Scientist: What surface of the target does the binder cover?

Colleague: The face of a beta sheet and the loops around it, a mix of hydrophobic and charged side chains. The target is a DUF3558 domain-containing protein from Lentzea guizhouensis, possibly just one domain of it. All the structures and binding changes here come from computation, not measurement.

Scientist: The target sequence is: MAALTACAGPPAAPAPTPTSTVTTTSPRIDVAHDLTDVDVCALLTAADVKGPFVRPPAPFAGPGTCEFRAPTGLRLGLVITQRSYDDAKPLVLNGSEQVIDGHSTWWATGSDGTMTHCDMVVALTADHVLEVRAEQYPMDVVRIGSQTRVQVQSVLSRLPRK

The starting binder, an antibody Fv, is: VH: EVQLVESGGGLVQPGGSLRLSCAASGYISFLYIMHWVRQAPGKGLEWIGGIALGLGYSIFSPKFKGRFTISADTSKNTAYLQMNSLRAEDTAVYYCARNYGFFAMGYWGQGTLVTVSS VL: DIQMTQSPSSLSASVGDRVTITCRASSSDSDDDDHWYQQKPGKAPKLLIYSDTYLHSGVPSRFSGSRSGTDFTLTISSLQPEDFATYYCQQDSPYFTFGQGTKVEIK

Here is the predicted structure of the unmutated complex.
């Protein structure tokens, strides 16, 4: 008759102690940025898109927008808009949460069979977000998400701090 | 799977007014420009103007400035074309279109006919 | 006002022909992109080529776009029955001006 001799192997890590504190739904915003007088066309350099730029960065949809074009077939649009993170999230269909350099980010990728895209909404303040769209032609489903993340890191590093 | 549906077309007398609506479904980008483009019978496409829905910025072809206005209700994903002081030469199919990527008009409605006639 | 002049205004061609349509932007800087649309009678336009050279989703590879300065070209390498339509070029900024159209008809 054999008894189980190792049935009490090391316990799984202890269950986390329940916390009774109320958890807020506010987005994570680790760095307070000063968004007055920001020129979004200055937030990325040719090096950030593995340039040179195909043409000078310029608005695509009026003041406060900027499109960047790289010789790799990347096109990237930036804007800072006055809306809360939660109000902006529905603009990115089928998104997922991530955090980029301490900022809550809602993002998705997609493809139409010839071009891939990445959309991001990045929380900047309680009532402002960075909105990002990257398009890559020809398709690059493997890299577009990680490339866009790096470009957002560059943008965040260049935004003025309070 | 963006779909655009125009409405509000019809028969109107010279000097009258009409408001056209363009409702978008499947809309997933905050930076979209909604355009109004018309086509008179047997004629080519003519850009009227556009509005950046998220920013409220609008621009017009110089030909239409003053008589037509463009507005939007972003909560309804809808753009409007207000047409005043209508003339017989304003008779056309009016399309709404939305950009694909940043500039090209990649999504089009089916059009709505406006006929200006006594 | 920017004008886009298309040439020719119409052409007749046979299935299998190579077709070339040209647009020229008036006095405009060559920095602005050109886009190409196909329209069949009673239908809305469809985007074919965006930003001079990129094929829109689902557009067959027989379509191509190119530019030289302010001259923009749409080419159909081997015309098919479904390609008989009117084609428009369009410059996107600041006024999104359309060319007058080129009707491609069966010979």
């Amino acid at each position: 008759m054999a008894a189980l001799t190792a049935c009490a192997g090391p316990p799984a890590a202890p269950a986390p102690t329940p916390t009774s504190t109320v958890t807020t739904t506010s987005p994570r915003i680790d760095v307070a940025h000063d968004l007055t007088d920001v020129d979004v066309c200055a937030l990325l350099t040719a090096a950030d898109v593995k340039g040179p730029f195909v043409r000078p960065p310029a608005p695509f949809a009026g003041p406060g927008t900027c499109e960047f074009r790289a010789p790799t077939g990347l096109r990237l649009g930036l804007v800072i808009t006055q809306r809360s993170y939660d109000d902006a999230k529905p603009l990115v269909l089928n998104g997922s949460e991530q955090v980029i350099d301490g900022h809550s980010t809602w993002w998705a990728t997609g493809s139409d069979g010839t071009m891939t895209h990445c959309d991001m909404v990045v929380a900047l303040t309680a009532d402002h977000v960075l909105e990002v769209r990257a398009e890559q032609y020809p398709m690059d489903v493997v890299r577009i998400g990680s490339q866009t993340r790096v470009q957002v890191q560059s943008v965040l590093s260049r935004l003025p701090r309070k | 799977e963006v779909q655009l549906v125009e409405s509000g077309g019809g028969l109107v007398q010279p000097g009258g007014s009409l408001r056209l609506s363009c409702a978008a479904s499947g809309y997933i980008s905050f930076l979209y420009i909604m355009h109004w483009v018309r086509q008179a019978p047997g004629k080519g496409l003519e850009w009227i103007g556009g509005i950046a829905l998220g920013l409220g910025y609008s621009i017009f072809s110089p030909k239409f400035k003053g008589r037509f206005t463009i507005s939007a209700d972003t909560s309804k994903n809808t753009a409007y074309l207000q047409m005043n002081s209508l003339r017989a030469e304003d008779t056309a199919v009016y399309y709404c279109a939305r950009n694909y990527g940043f500039f090209a008009m990649g999504y089009w409605g089916q059009g709505t006919l406006v006929t200006v006639s006594s | 006002d920017i004008q886009m002049t298309q040439s020719p205004s119409s052409l007749s061609a046979s299935v299998g022909d190579r077709v070339t349509i040209t647009c020229r932007a008036s006095s405009s800087d060559s920095d602005d992109d050109d886009h190409w649309y196909q329209q069949k009678p009673g239908k809305a336009p469809k985007l074919l080529i965006y930003s001079d050279t990129y094929l829109h989703s689902g557009v067959p590879s027989r379509f191509s776009g190119s530019r030289s300065g302010t001259d923009f070209t749409l080419t159909i390498s081997s015309l098919q029955p479904e390609d008989f339509a009117t084609y428009y070029c369009q410059q996107d900024s600041p006024y999104f001006t359309f060319g007058q159209g080129t009707k491609v008809e069966i010979k």

Colleague: We'll call its heavy chain HC and its light chain LC, numbering each sequentially rather than by an antibody scheme. Each step is compared with the best design so far.

Scientist: Are HC Phe30Tyr, HC Leu31Val and LC Ser51Lys together likely to strengthen binding?

Colleague: No, they probably weaken it. In CDR-H1, Phe30 rests against target Val79, Glu131 and Val132, whereas tyrosine keeps only Glu131. HC Val31 retains target Phe60 and adds Val79. LC Lys51 trades a hydrogen bond with target Arg75 for contact with Tyr137. Any of these could contribute, and we keep the starting design.

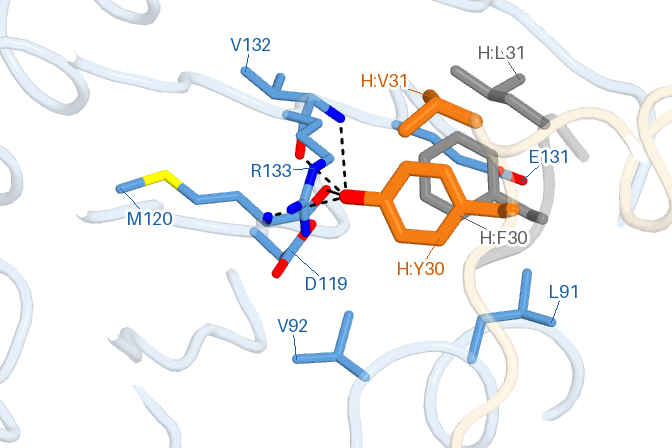
HC Phe30Tyr and Leu31Val near target Glu131, Val132 and Arg133, with old side chains gray, new ones orange and target residues blue. Here and below, any dashes link polar atoms that lie close in one sampled model; the discussion ignores those that don't recur across predictions.

Scientist: In which direction does HC Ser29Asn push binding?

Colleague: Upward, by prediction. The CDR-H1 serine only grazes target Leu91, while the larger asparagine settles against it, probably filling some space. Elsewhere, LC Asp32 gains a salt bridge to target Arg55, though some other hydrogen bonds are lost. Asn29 is carried forward.

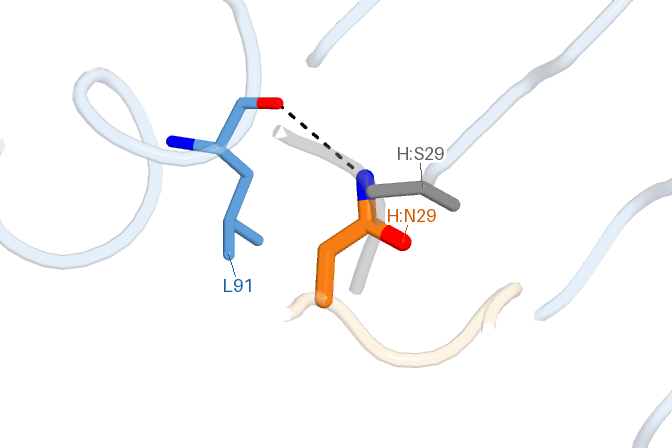
HC Ser29Asn beside target Leu91.

Scientist: I'm thinking about HC Phe103Pro, LC Tyr54Met and LC Asp92Leu. Worth it?

Colleague: Probably not; binding is predicted to fall. In CDR-H3, proline gives up the ring's contacts with target Phe60 and Glu67. In CDR-L3, leucine cannot keep aspartate's salt bridge to target Arg69. LC Met54 still meets target Tyr137, so the other two swaps are likelier culprits.

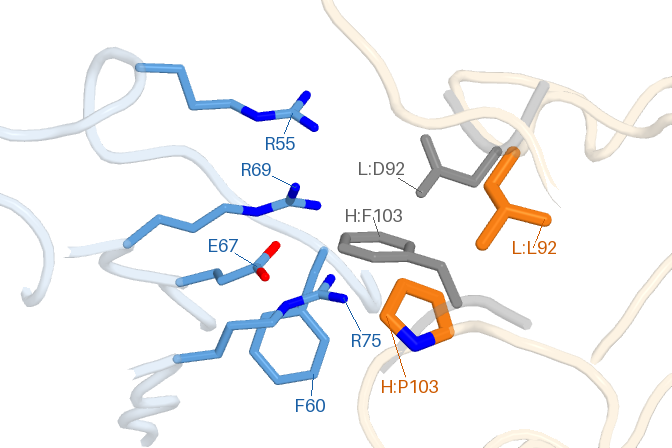
HC Phe103Pro and LC Asp92Leu with target Phe60, Glu67 and Arg69.

Scientist: Are HC Ile33Val, Gly101Lys and Phe102Gly likely to help?

Colleague: No, predicted binding drops sharply, and the binder can't be placed reliably. Beforehand, HC Ile33 touches target Ala61, and HC Phe102 in CDR-H3 nestles among target Phe60, Glu67, Arg75, Leu76, Gly77, Arg133 and Glu135. Removing that ring while putting a long lysine next door could disrupt the site, but the swaps can't be separated.

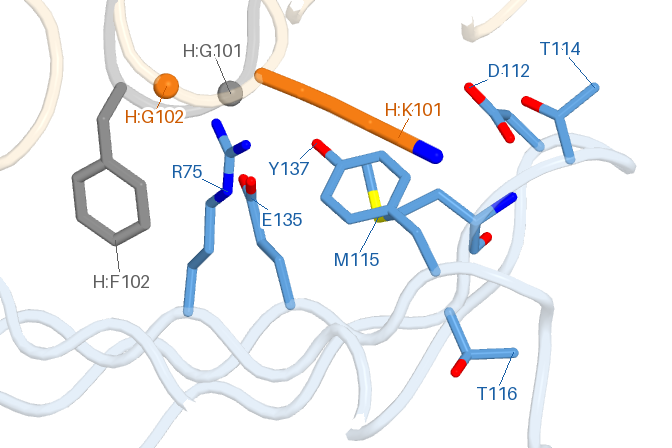
HC Phe102Gly and Gly101Lys, laid onto the earlier design's pose, near target Arg75, Glu135 and Tyr137.

Scientist: Which way do HC Gly101His, LC Tyr54Ile and LC Leu55Gln push binding?

Colleague: Downward, in the prediction. Histidine reaches further than glycine, meeting target Met115 and hydrogen bonding to Glu135. In CDR-L2, Ile54 keeps target Tyr137 and Gln55 remains marginal, while LC Tyr50 loses Tyr137. The contacts don't clearly explain the fall, so a new hydrogen bond is no guarantee.

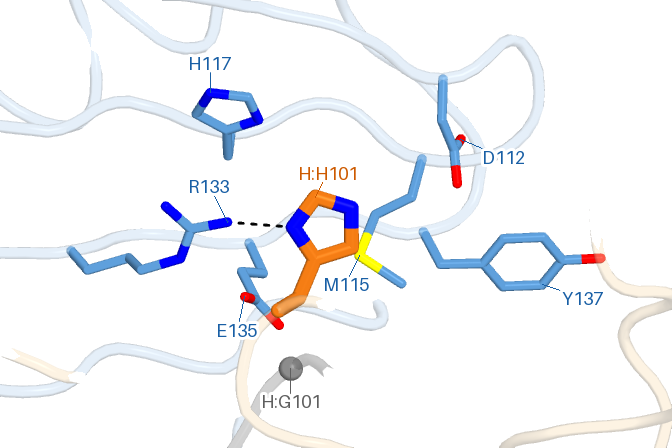
HC Gly101His near target Met115, Glu135 and Tyr137.

Scientist: What about HC Leu31Ile with HC Ser58Thr? Worth it?

Colleague: Probably, yes; a gain is predicted. Isoleucine touches target Phe60 and Arg133 just as leucine does, and position 58 in CDR-H2 makes no lasting contact either way. However, HC Asn29 gains a hydrogen bond to target Asp119, and HC Phe30 reaches Leu78. CDR-H1 may be seated better, though neither swap can be credited alone. Both are kept.

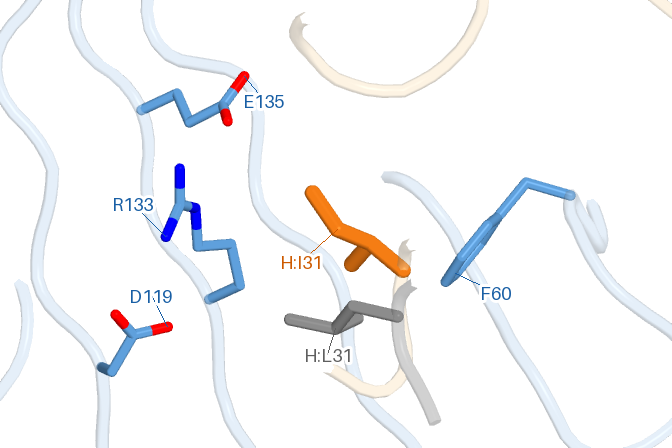
HC Leu31Ile with target Phe60, Asp119 and Arg133.

Scientist: Is LC Asp33Leu likely to strengthen binding?

Colleague: No, it probably weakens it. This CDR-L1 aspartate forms salt bridges with target Arg69 and Arg75. Leucine leans on Arg69 but offers no charge, which suggests the negative charge is what suits this arginine pair.

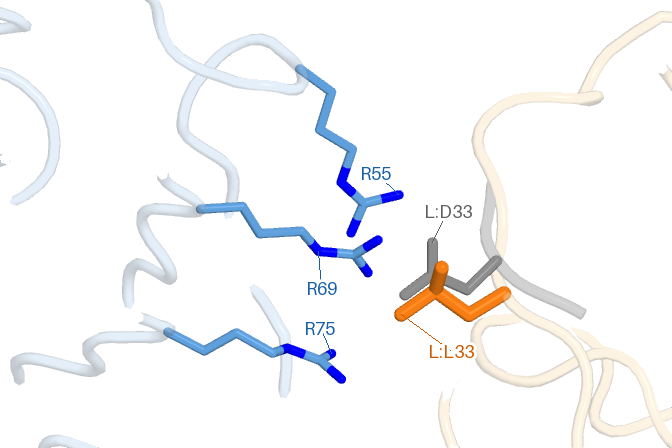
LC Asp33Leu beside target Arg69 and Arg75.

Scientist: Where do HC Tyr100Arg and LC Asp32Phe take binding?

Colleague: Nowhere; it's predicted to stay about level. The CDR-H3 tyrosine hydrogen bonds to target Asp112 and Thr114 and lies against Met115. Arginine replaces that with a salt bridge to Asp112, perhaps an even trade. LC position 32 only brushes target Arg55 in both designs. Neither swap is kept.

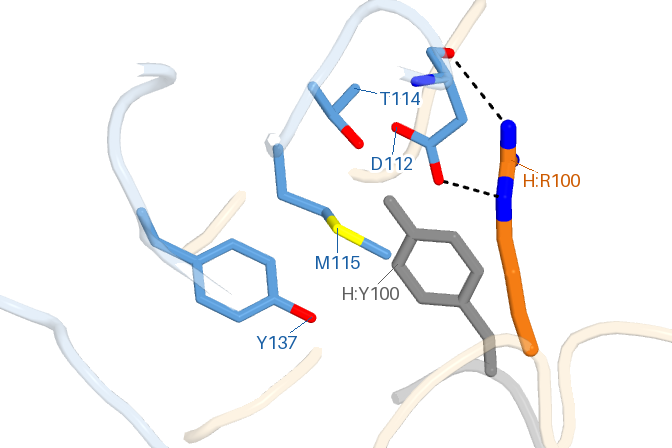
HC Tyr100Arg with target Asp112, Thr114 and Met115.

Scientist: Would HC Ile28Glu, Phe30Trp and Tyr57Phe be worth making?

Colleague: Probably not; a large loss is expected. Tryptophan keeps most of Phe30's partners, Phe57 still covers target Ala61 to Pro63, and position 28 stays peripheral. But the HC Asn29 bond to target Asp119 goes, as does the contact of HC Phe102 with target Phe60. The bulkier ring may displace its neighbors, though that is uncertain with three swaps.

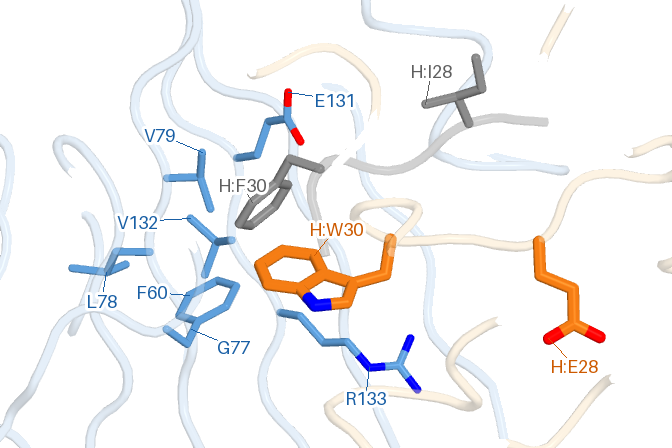
HC Phe30Trp and Ile28Glu near target Phe60, Val79 and Glu131, with the old binder laid onto the new pose.

Scientist: Is HC Phe102Leu by itself likely to improve binding?

Colleague: No, it probably weakens it greatly. Leucine keeps target Arg75, Arg133 and Glu135 but loses Phe60, Glu67, Leu76 and Gly77, and HC Phe30 sheds contacts too. Being hydrophobic seems insufficient here. The site appears to need a broad, flat ring that can lie over the strand between the long charged side chains.

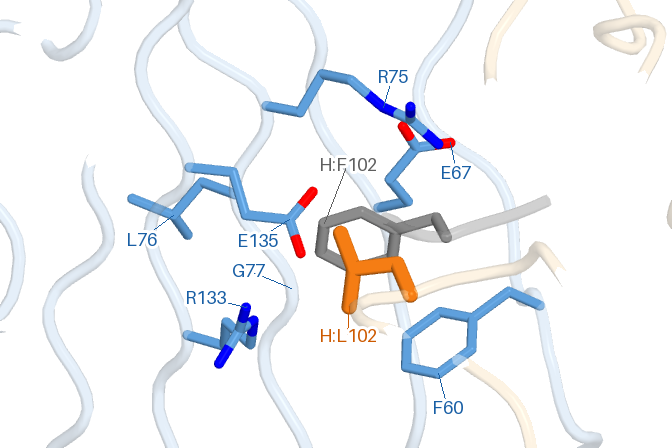
HC Phe102Leu among target Phe60, Glu67, Arg75, Gly77 and Arg133.

Scientist: In which direction do HC Phe30Tyr, HC Ile31Lys and LC Asp32Gly push it?

Colleague: Steeply downward in the prediction, with no trustworthy placement of the binder. HC Phe30 and Ile31 both normally touch target Phe60 and Arg133. Adding a hydroxyl and a positive charge there plausibly spoils a close nonpolar fit, and glycine might loosen CDR-L1. Their individual shares are unknown.

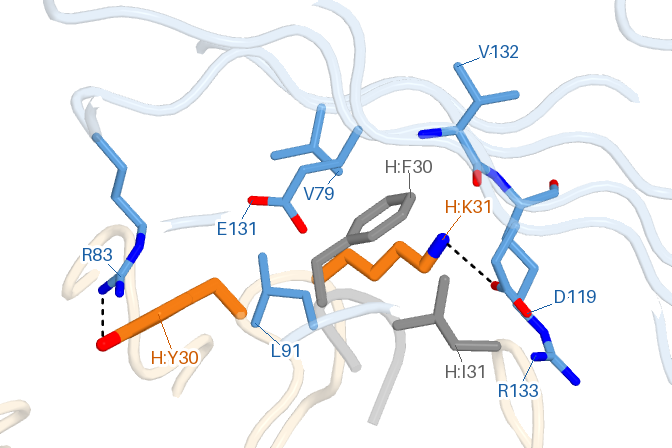
HC Phe30Tyr and Ile31Lys near target Val79, Glu131 and Arg133.

Scientist: I'm considering LC Tyr54Arg, Asp92Glu and Phe96Tyr. Worth it?

Colleague: Probably, yes; binding is predicted to rise. Arg54 keeps tyrosine's contact with target Tyr137, hydrogen bonds to the Gly73 backbone and lies along Arg75 despite their like charges. Nearby, LC Leu55 and Ser57 gain hydrogen bonds with target Tyr137 and Asp112. Glu92 preserves the salt bridge to target Arg69, and Tyr96 just skims Phe60. Firmer anchoring of CDR-L2 may explain the gain, but no swap is isolated. All three go forward.

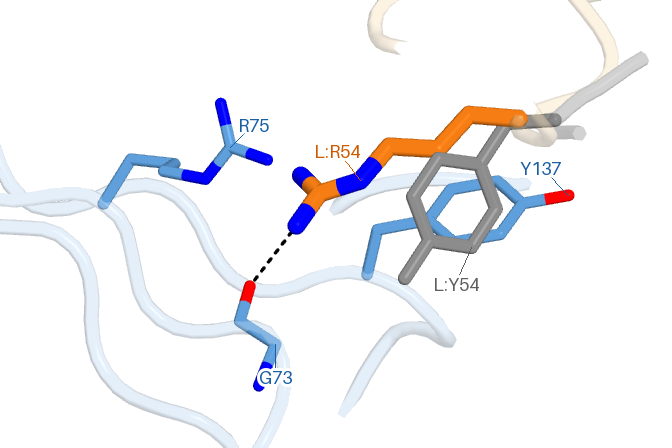
LC Tyr54Arg with target Gly73, Arg75 and Tyr137.

Scientist: Are HC Phe102Ser and LC Tyr50Ala likely to strengthen binding?

Colleague: No, they probably weaken it severely. Serine touches target Arg75 and hydrogen bonds to Glu135 but leaves most of the ring's site vacant. Alanine removes a framework tyrosine's light contact with target Met115 and Tyr137. Given the leucine result, losing Phe102 is the likelier cause.

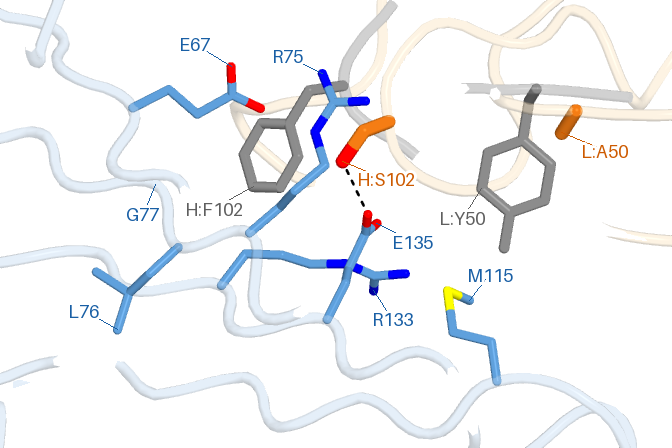
HC Phe102Ser and LC Tyr50Ala with target Arg75, Met115 and Glu135.

Scientist: And which way does HC Phe102Lys push binding?

Colleague: Far downward, as modelled. The site has acidic residues, yet lysine only touches target Glu67, without a salt bridge. HC Phe30 also moves from target Phe60 and Val79 toward Leu91. A flexible charged chain apparently can't replace the ring, and the target's arginines may repel it.

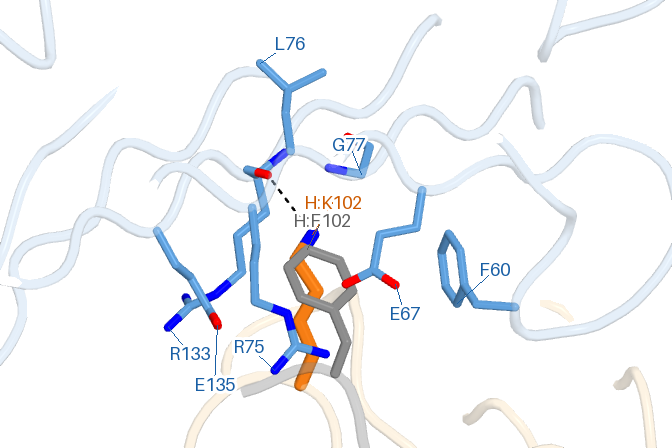
HC Phe102Lys among target Glu67, Arg75, Arg133 and Glu135.

Scientist: Is it worth making HC Tyr27Asn, Phe30Leu and Phe103Ile?

Colleague: Probably not; weaker binding is expected. Asn27 keeps target Leu93 but loses Leu91. Leu30 leaves target Phe60 and Val79 for the area around Val92 and Asp119, and Ile103 exchanges Phe60 for Arg75. Each swap removes an aromatic ring, and together they seem to unsettle the fit around target Phe60.

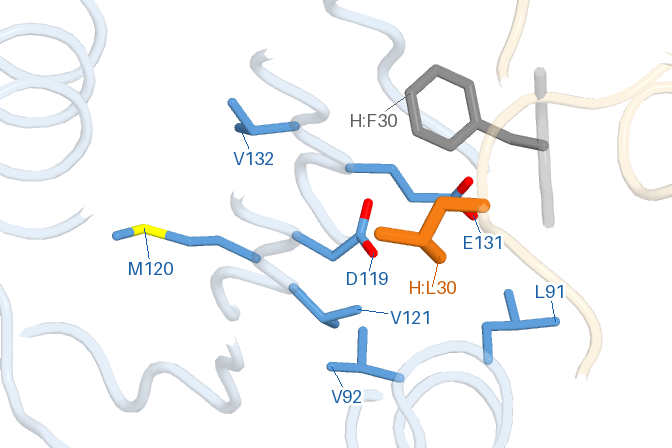
HC Phe30Leu near target Leu91, Val92, Asp119 and Glu131.

Scientist: Is HC Leu55Val likely to strengthen binding?

Colleague: No, it probably weakens it. Both side chains in CDR-H2 only graze target Ala61, Thr65 and Thr81, with valine also brushing Val79. Across the interface, LC Arg54 loses its hold on target Gly73 and Arg75. A small shift in pose is possible, but the local contacts don't explain the result.

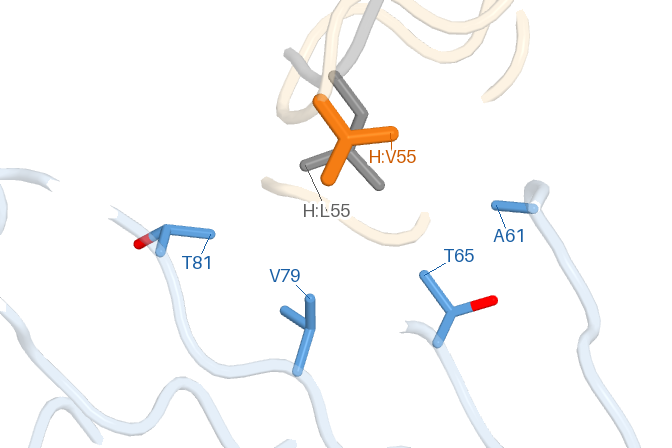
HC Leu55Val near target Ala61, Thr65, Val79 and Thr81.

Scientist: So which design is best overall?

Colleague: The one combining HC Ser29Asn, Leu31Ile and Ser58Thr with LC Tyr54Arg, Asp92Glu and Phe96Tyr. It is predicted to bind far better than the start, with a confidently modelled interface.

Its sequence is: VH: EVQLVESGGGLVQPGGSLRLSCAASGYINFIYIMHWVRQAPGKGLEWIGGIALGLGYTIFSPKFKGRFTISADTSKNTAYLQMNSLRAEDTAVYYCARNYGFFAMGYWGQGTLVTVSS VL: DIQMTQSPSSLSASVGDRVTITCRASSSDSDDDDHWYQQKPGKAPKLLIYSDTRLHSGVPSRFSGSRSGTDFTLTISSLQPEDFATYYCQQESPYYTFGQGTKVEIK

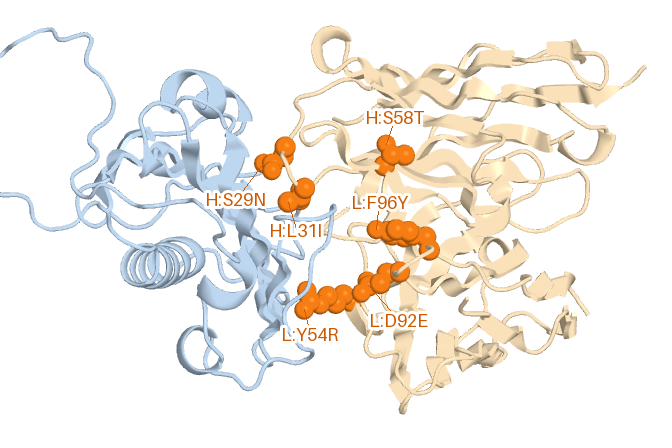
The final complex, with the target pale blue, the binder pale orange and side chains that differ from the start as orange spheres.

Scientist: What does this target want from a binder?

Colleague: Above all, the predictions favor phenylalanine at HC 102, lying over target Gly77 between Arg75 and Arg133. Around target Phe60, they favor phenylalanines at HC 30 and 103 and isoleucine at HC 31, though that evidence comes from combined swaps. Asparagine at HC 29 suits target Leu91 and Asp119, and HC 100 seems to accept tyrosine or arginine opposite Asp112.

On the light chain, they favor acidic side chains at LC 33 and 92, facing the target's Arg69 and Arg75 patch. Arginine at LC 54, reaching the target's Gly73 backbone, belongs to a favorable combination.

They argue against small, aliphatic or charged replacements at HC 102, removing the charge at LC 33, and shortening HC Leu55 to valine. Be cautious, too, about replacing HC Phe30 or enlarging HC Gly101, since every combination that does so is predicted to bind more weakly.